# Fitting a minibinder to a fungal BAG domain

A phenylalanine sits on a helix of our target, with a methionine one turn away and charged side chains all around. The target is a BAG domain-containing protein from Basidiobolus meristosporus, and our binder is a helical miniprotein of 84 residues.

Target sequence: MSTLQITWKRQRFHLAYTEPTLATTTLAHLKRQCSEITGVPIHAMKLSVTGAVMKDDSATLASYGLRPGSKVTLIGNKSEEALHSSGSNEEGRLISQIQGLLDKTHREITPKLREFEGEVHNYVTNPSNSDLKQRGKLTNLRNYLNEQLMQALFALDGVVCSSEFDRARNTRKAAVKETQMILDRLDAASAKLSDVKEHQ

Starting binder: SEEERRAREEYLRLLAEGEEIEREHPELLRGFAASVRLYEERLGEIDEEELPKRAPRLRAYLKSIAGRIADPEEREAAIRVLDA

Here is the predicted structure of the unmutated complex.
Amino acid sequence: MSTLQITWKRQRFHLAYTEPTLATTTLAHLKRQCSEITGVPIHAMKLSVTGAVMKDDSATLASYGLRPGSKVTLIGNKSEEALHSSGSNEEGRLISQIQGLLDKTHREITPKLREFEGEVHNYVTNPSNSDLKQRGKLTNLRNYLNEQLMQALFALDGVVCSSEFDRARNTRKAAVKETQMILDRLDAASAKLSDVKEHQ
Amino acid sequence: SEEERRAREEYLRLLAEGEEIEREHPELLRGFAASVRLYEERLGEIDEEELPKRAPRLRAYLKSIAGRIADPEEREAAIRVLDA
Repeated sequence: MSTLQITWKRQRFHLAYTEPTLATTTLAHLKRQCSEITGVPIHAMKLSVTGAVMKDDSATLASYGLRPGSKVTLIGNKSEEALHSSGSNEEGRLISQIQGLLDKTHREITPKLREFEGEVHNYVTNPSNSDLKQRGKLTNLRNYLNEQLMQALFALDGVVCSSEFDRARNTRKAAVKETQMILDRLDAASAKLSDVKEHQ
Repeated sequence: SEEERRAREEYLRLLAEGEEIEREHPELLRGFAASVRLYEERLGEIDEEELPKRAPRLRAYLKSIAGRIADPEEREAAIRVLDA
């Protein structure tokens, strides 16, 4: 099997490594891979093989005798002080930012969407009123609403939440879902407009 | 799933096309390149179940922007690339 087995506490995971990649990959790179999976900071991490801690970050994995199938022990913990201090203040700020973005969408876009839905309904139900000028106005309003809602999605996606900020990440996910539901309403109304064939 | 993988590939393709539109027409699209870089670094934070809906929405958004390009040949070419 072309893997290294990493053991951390009571967990195991495998990283793909072949003899050529072991000859070119540094300990620094392996530490980064492990840090991404476990959340242990690189400066607090020790990797050992057969009880010996590997210390030279610039050395290749092969220079430590690692082969496909080798077992490596990871020693280290996530930083609790950084999580406690940072999560308390920064997470609250992120939640407020996310809620503000969603509130802006509801305040500025939802009334216009309701107006669009009503105007599409009137257009669809009055066949004698199916001129190209009115259809063009509704199409422009649809494009405007879609643009504003996509910008709202981009703004939400751009709120950076560290992996430990569970409340902020869940708040962002809920706000994205709600914005997607507003887009679903826009799509439904737009489909009704598209179903009306152009007669002129 | 295969649908989610195709949607992810399409979403990334559309992000790249939006970046090109911003570069060529900064009067039509501003701030998009910064959002694209954030997406590329954190695309894995978007639920893959959402990507099949997001890709067509991004395409429609970029087509709306491309439709404002003044040169008809450039406009048509941009829309054709977005629809690919």

That phenylalanine is Phe154, and the binder's Phe32, Leu58 and Tyr61 begin packed against it. Everything we will see is computed rather than measured: a model predicts each complex, and its rating of the interface supplies every effect on binding. We compare each variant with the template, the best design so far.

## Threonine in place of Arg57, lysine in place of Tyr61

We start on binder helix 4. Arg57 lies against the target's Met150 and Leu183, hydrogen-bonds to Gln180, and forms salt bridges with Asp184 and Asp187. Tyr61 rests on the target's Glu147, Met150 and Phe154.

This variant is predicted to bind far more weakly, and the model cannot place it with confidence. Threonine probably lacks arginine's reach and lysine lacks tyrosine's flat face, though we cannot divide the blame.

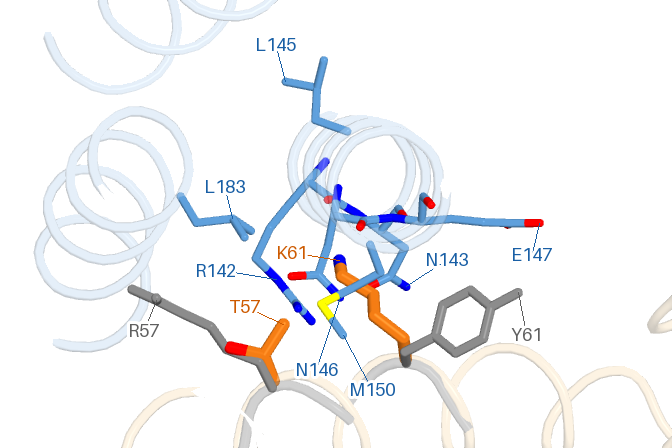
Thr57 and Lys61, laid onto the template's pose near the target's Glu147, Met150 and Leu183, with old side chains gray, new ones orange and target residues blue. In every panel, a dashed line is a polar contact in that particular model; a bond that most other predictions lack is treated as absent in the text.

## Tyrosine in place of Leu38

Leu38, in a binder loop, touches the target's Gly158.

The mutation is predicted to be harmless, without being helpful, so we keep the template. The ring spreads across the target's Asp157, Gly158, Val160 and Arg172, but the binder's Arg42 now sits near the target's Arg169. That repulsion may cancel the extra packing.

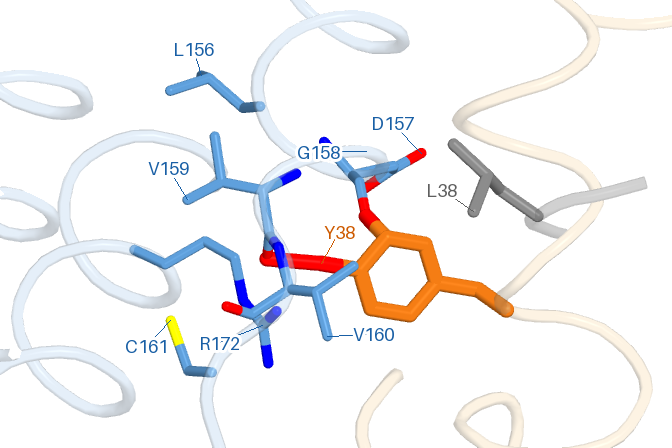
Tyrosine in place of Leu38, with the target's Asp157, Gly158, Val160 and Arg172.

## Isoleucine in place of Glu50, glutamine in place of Arg57

Glu50, on helix 4, only grazes the target's Val176 and Gln180, while Arg57 reaches its Asp184 and Asp187.

The modelled interaction gets weaker. Ile50 packs against the target's Lys177 and Gln180, and the binder's Leu58 slides from Phe154 to Met150. Gln57 touches Leu183 and hydrogen-bonds to Gln180 and Asp187, but a neutral amide cannot form salt bridges, which plausibly contributes to the loss.

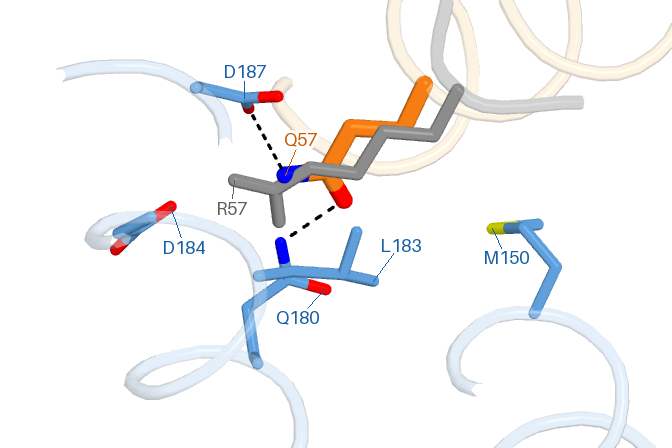
Glutamine in place of Arg57, with the target's Gln180, Leu183, Asp184 and Asp187.

## Arginine in place of Tyr61, serine in place of Ile69

Tyr61 covers the target's Glu147, Met150 and Phe154. Ile69, in a binder loop, has no lasting contact with the target.

By the score, this variant is inferior. Arg61 holds on to Met150 alone, and Ser69 stays out of the interface. We might suspect the missing ring, but the serine could also affect the fold.

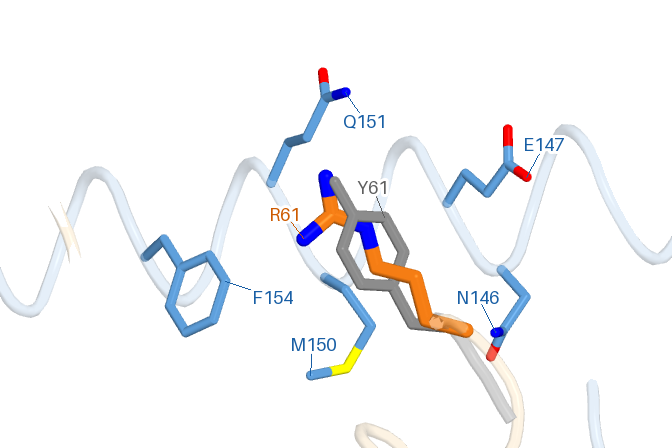
Arginine in place of Tyr61, with the target's Glu147, Met150 and Phe154.

## Glutamate in place of Arg54, asparagine in place of Tyr61

Arg54, on helix 4, pairs with the target's Asp157, beside the patch that Tyr61 covers.

Predicted binding is far weaker, and no reliable pose emerges. Glutamate would face another acid, and asparagine would leave Met150 and Phe154 poorly covered. Either could be enough.

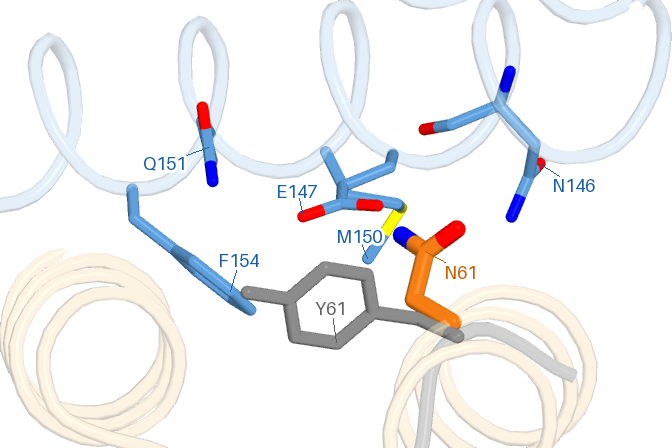
Asparagine in place of Tyr61, laid onto the template's pose near the target's Met150 and Phe154.

## Valine in place of Arg42 and of Arg57

Arg42, on binder helix 3, leans on the target's Val160. Arg57 stretches from its Met150 to Asp184 and Asp187.

Together, these mutations are predicted to be very harmful, leaving the pose uncertain. Valine is short, uncharged and less comfortable in helices, so both contacts and fold may suffer.

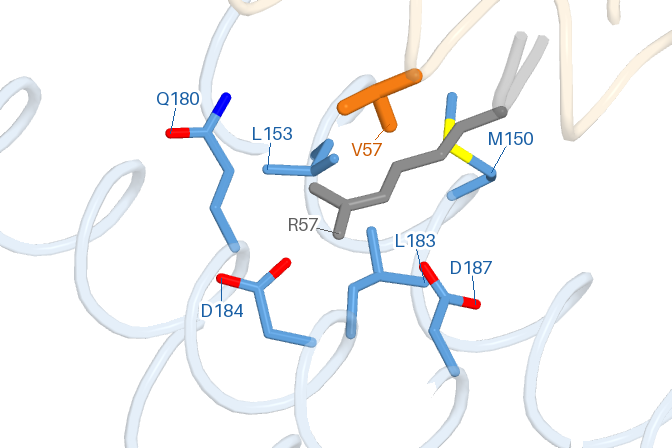
Valine in place of Arg57, with the target's Met150, Leu183, Asp184 and Asp187.

## Arginine in place of Tyr61

Now we change only the tyrosine that lies over the target's Glu147, Met150 and Phe154.

The variant is predicted to bind more weakly. Arg61 keeps Met150 and forms a salt bridge with Glu147, while the binder's Arg42 picks up Asp157 and its Leu58 picks up Met150. But position 61 loses Phe154, suggesting that aromatic packing here outweighs new charge pairs.

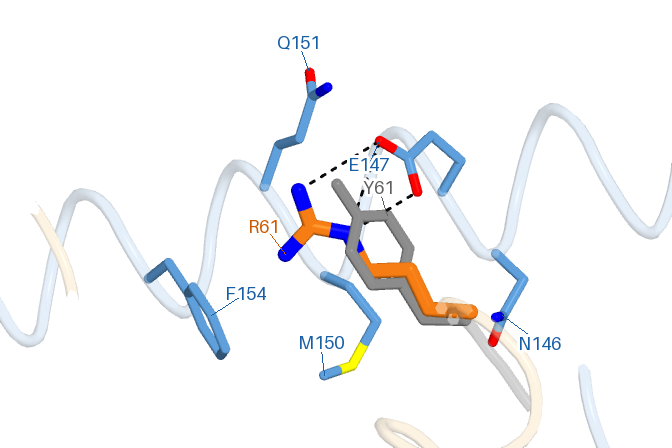
Arginine alone in place of Tyr61, with the target's Glu147, Met150 and Phe154.

## Lysine in place of Arg42 and of Arg68

Arg42 touches the target's Val160, and Arg68, on helix 4, pairs with its Glu147.

The modelled interaction stays about the same, and so does our template. Lys68 preserves the salt bridge, while Lys42 loses steady contact. Apparently neither position strictly needs arginine in this design.

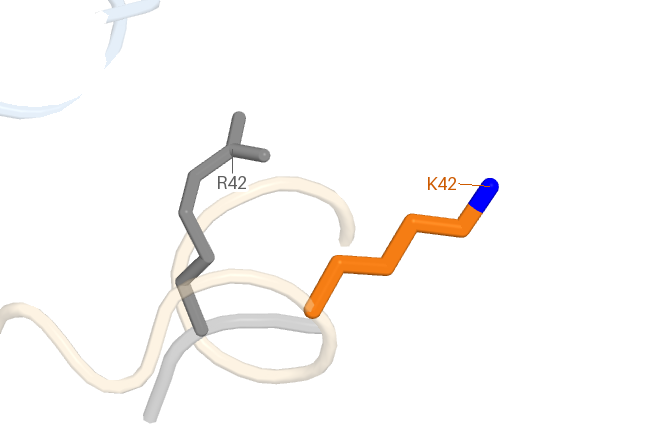
Lysine in place of Arg42, with the old binder laid onto the new pose and no target residue close enough to draw.

## Aspartate in place of Ser64

Ser64, on helix 4, makes no consistent contact with the target.

This variant is predicted to bind more tightly, and it becomes the template. Asp64 forms a salt bridge with the target's Arg142, probably securing this edge of the site. The binder's Arg68 gives up Glu147, while at the other end its Ile46 meets Asp157, and its Asp47 and Glu49 engage Lys173.

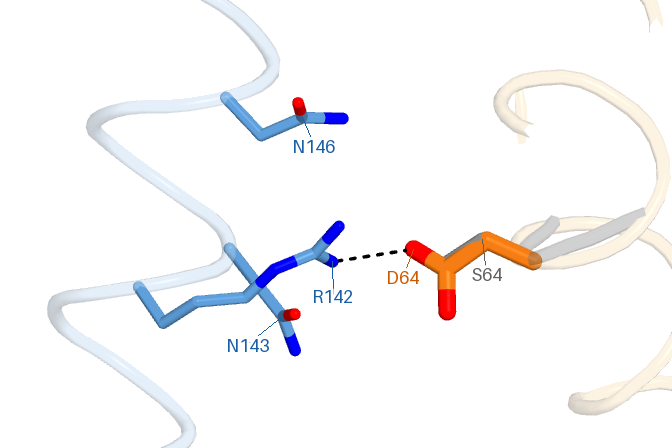
Aspartate in place of Ser64 near the target's Arg142, Asn143 and Asn146, with the old binder laid onto the new pose.

## Histidine in place of Arg57, asparagine in place of Tyr61

Arg57 still bridges to the target's Asp184 and Asp187. Tyr61 keeps its packing and now also hydrogen-bonds to the target's Glu147.

The score makes this variant far inferior, with no dependable pose. Histidine is shorter than arginine and mostly neutral, and asparagine is small and polar, so both probably fit poorly.

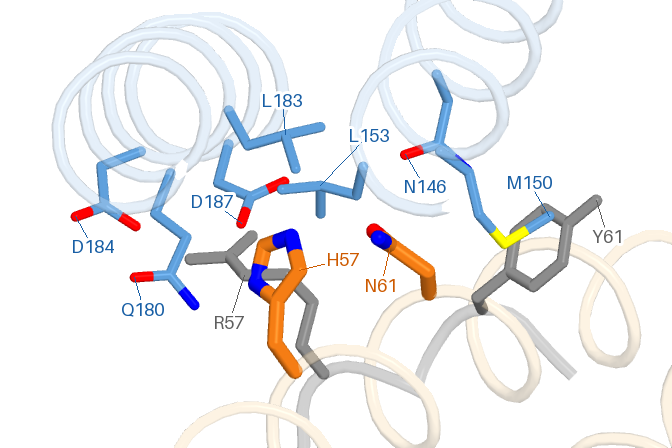
His57 and Asn61, with the target's Met150, Gln180, Asp184 and Asp187.

## Glutamine in place of Glu45, arginine in place of Pro56

Glu45, on helix 3, pairs with the target's Arg169 and Arg172, touches Val160 and hydrogen-bonds to the backbone of Cys161. Pro56, within helix 4, has no regular target partner.

The modelled interaction gets stronger, and we carry both mutations forward. Gln45 gives up the salt bridges but keeps Val160 and Cys161, and it packs against and hydrogen-bonds to Arg172. The binder's Ser35 gains a hydrogen bond to Gln151, and its Val36 reaches Phe154. Arg56 makes no steady contact, though removing a proline may stabilize the helix. We cannot tell which mutation deserves the credit.

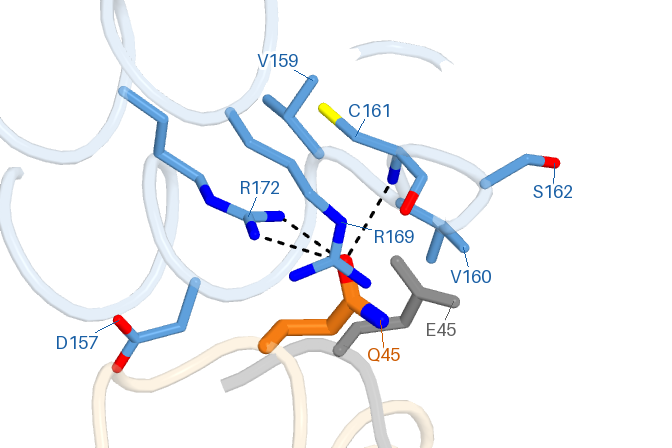
Glutamine in place of Glu45, with the target's Val160, Cys161, Arg169 and Arg172.

## Arginine in place of Glu49, tyrosine in place of Glu50

On helix 4, Glu49 pairs with the target's Lys173, and Glu50 brushes its Gln180.

The pair is predicted to be very harmful. Arg49 finds no partner, Tyr50 hardly reaches Gln180, and the binder's Ser35 and Val36 lose their new contacts. Removing acids and adding a positive charge beside the target's Lys173 is a likely cause.

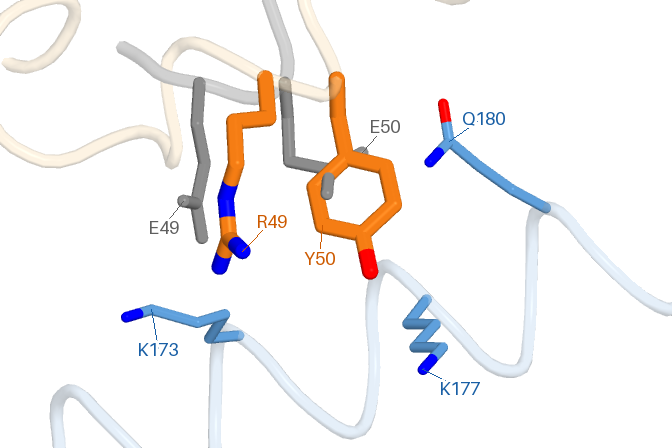
Arg49 and Tyr50, with the target's Lys173, Lys177 and Gln180.

## Arginine in place of Lys53, valine in place of Arg57

Lys53, on helix 4, touches the target's Gln180 and shares its Asp184 with Arg57.

We get much weaker predicted binding and an unresolved pose. Arg53 conserves the charge, so suspicion falls on valine, which could not reach the aspartates, although it is not tested alone.

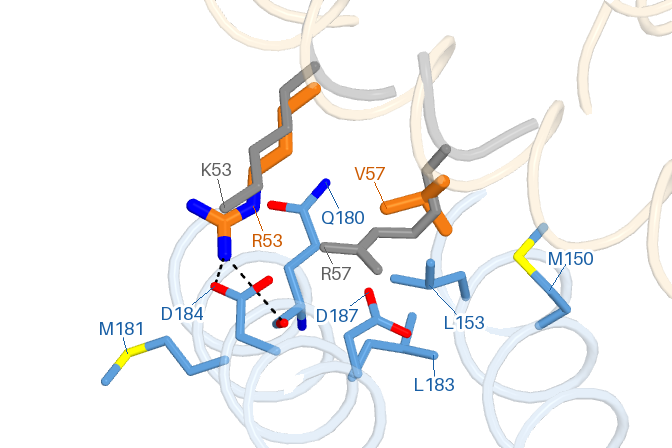
Arg53 and Val57, with the target's Gln180, Leu183, Asp184 and Asp187.

## Alanine in place of Arg54

Arg54 lies along the target's Leu153 and pairs with its Asp157.

With this single mutation, the modelled interaction gets far weaker. Ala54 reaches neither residue. The binder's Val36 also loses Phe154 and its Gln45 stops packing on Arg172, though its Asp47 gains Arg169 and its Leu58 gains Phe154. Arginine's long stem and charged tip seem to anchor the middle of the site.

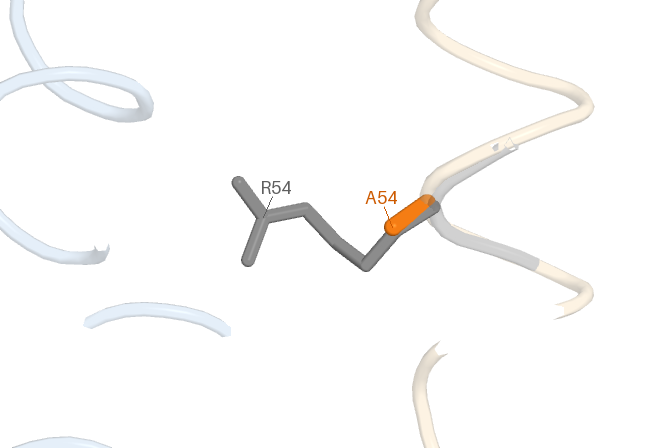
Alanine in place of Arg54, with the old binder laid onto the new pose and no target residue near enough to draw.

## Arginine in place of Leu12, methionine in place of Leu51

Leu12 is on binder helix 1 and Leu51 on helix 4, and neither stays in contact with the target.

This variant is superior by the score, so it becomes our template. Neither new side chain engages the target, and the contacts do not explain the gain.

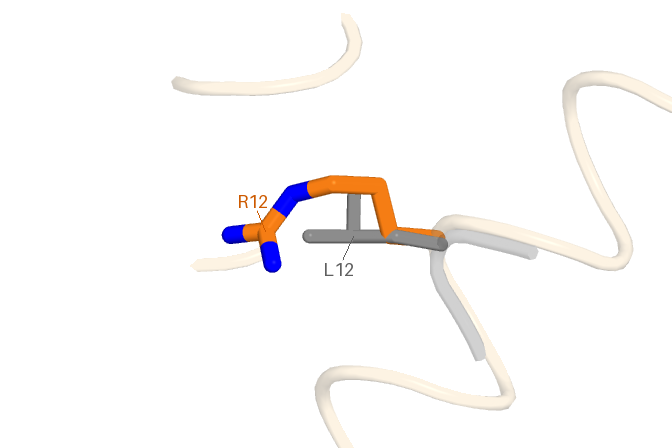
Arginine in place of Leu12, with no target residue close enough to draw.

## Leucine in place of Gln45

Gln45 packs against the target's Val160 and Arg172, and hydrogen-bonds to Arg172 and the Cys161 backbone.

Leucine is predicted to be harmful. It only skims Asp157, Val159 and Arg172, the pose shifts, and the binder's Arg42 loses its hold on Asp157, Gly158 and the Phe154 backbone. Hydrogen bonds from position 45 probably help keep helix 3 seated.

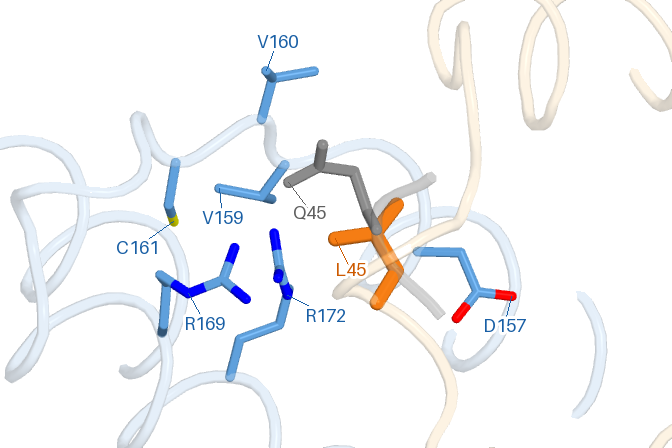
Leucine in place of Gln45, with the target's Asp157, Val159, Cys161 and Arg172.

## Lysine in place of Gln45, arginine in place of Lys53

Gln45 hydrogen-bonds to the target's Cys161 and Arg172, and Lys53 pairs with its Asp184.

The variant is predicted to bind more weakly. Arg53 keeps the salt bridge and adds Gln180, but Lys45 retains only packing against Arg172, and the binder's Arg42 loses Asp157 and the Phe154 backbone. Lysine is the likelier cause, since it cannot accept hydrogen bonds and sits beside target arginines.

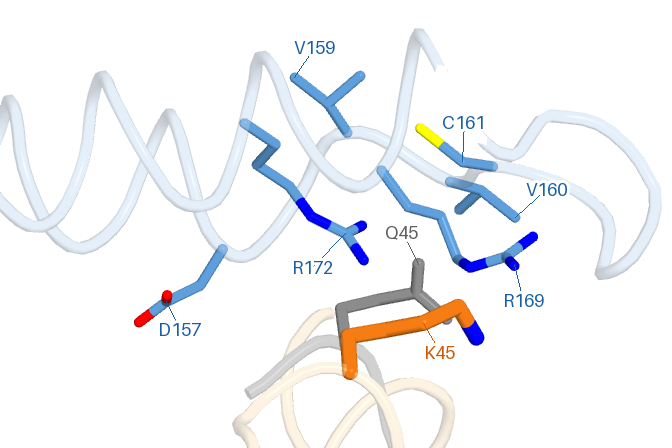
Lysine in place of Gln45, with the target's Val160, Cys161, Arg169 and Arg172.

## The resulting design

Our best design carries Arg12, Gln45, Met51, Arg56 and Asp64. It is predicted to bind far more tightly than the starting binder, with a confidently modelled interface.

Final binder: SEEERRAREEYRRLLAEGEEIEREHPELLRGFAASVRLYEERLGQIDEEEMPKRARRLRAYLKDIAGRIADPEEREAAIRVLDA

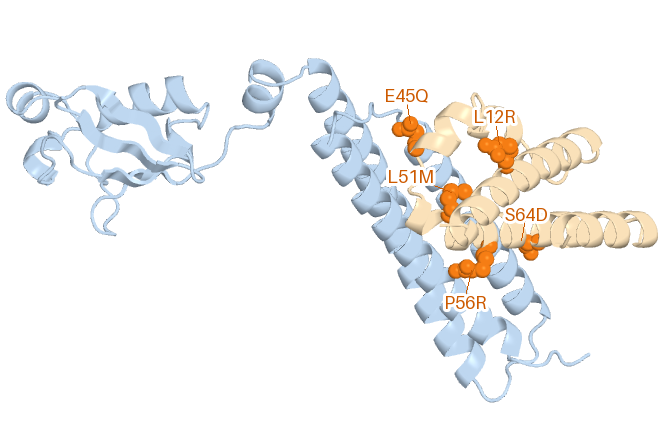
The whole final complex, with the target pale blue, the binder pale orange and the side chains that differ from the start as orange spheres.

## What this target wants

The predictions favor a nonpolar center held in place by matched charges. The binder's Phe32, Val36, Leu58 and Tyr61 gather around the target's Phe154, and position 61 does best with its aromatic ring. Arg54 supplies length and positive charge for the target's Leu153 and Asp157. Arg57 appears to do the same for Met150, Leu183, Asp184 and Asp187, although it is never changed alone.

At the edges, the predictions favor acids facing the target's basic residues: Asp64 for Arg142, and Asp47 and Glu49 near Lys173. Position 45 suits a hydrogen-bonding side chain such as glutamine, facing the target's Cys161 backbone and Arg172. Positions 38, 42 and 68 tolerate the substitutions tried.

The predictions argue against shortening Arg54 or Arg57, trading the ring at 61 for a charge pair, putting leucine or lysine at 45, and stripping away the acids at 49 and 50.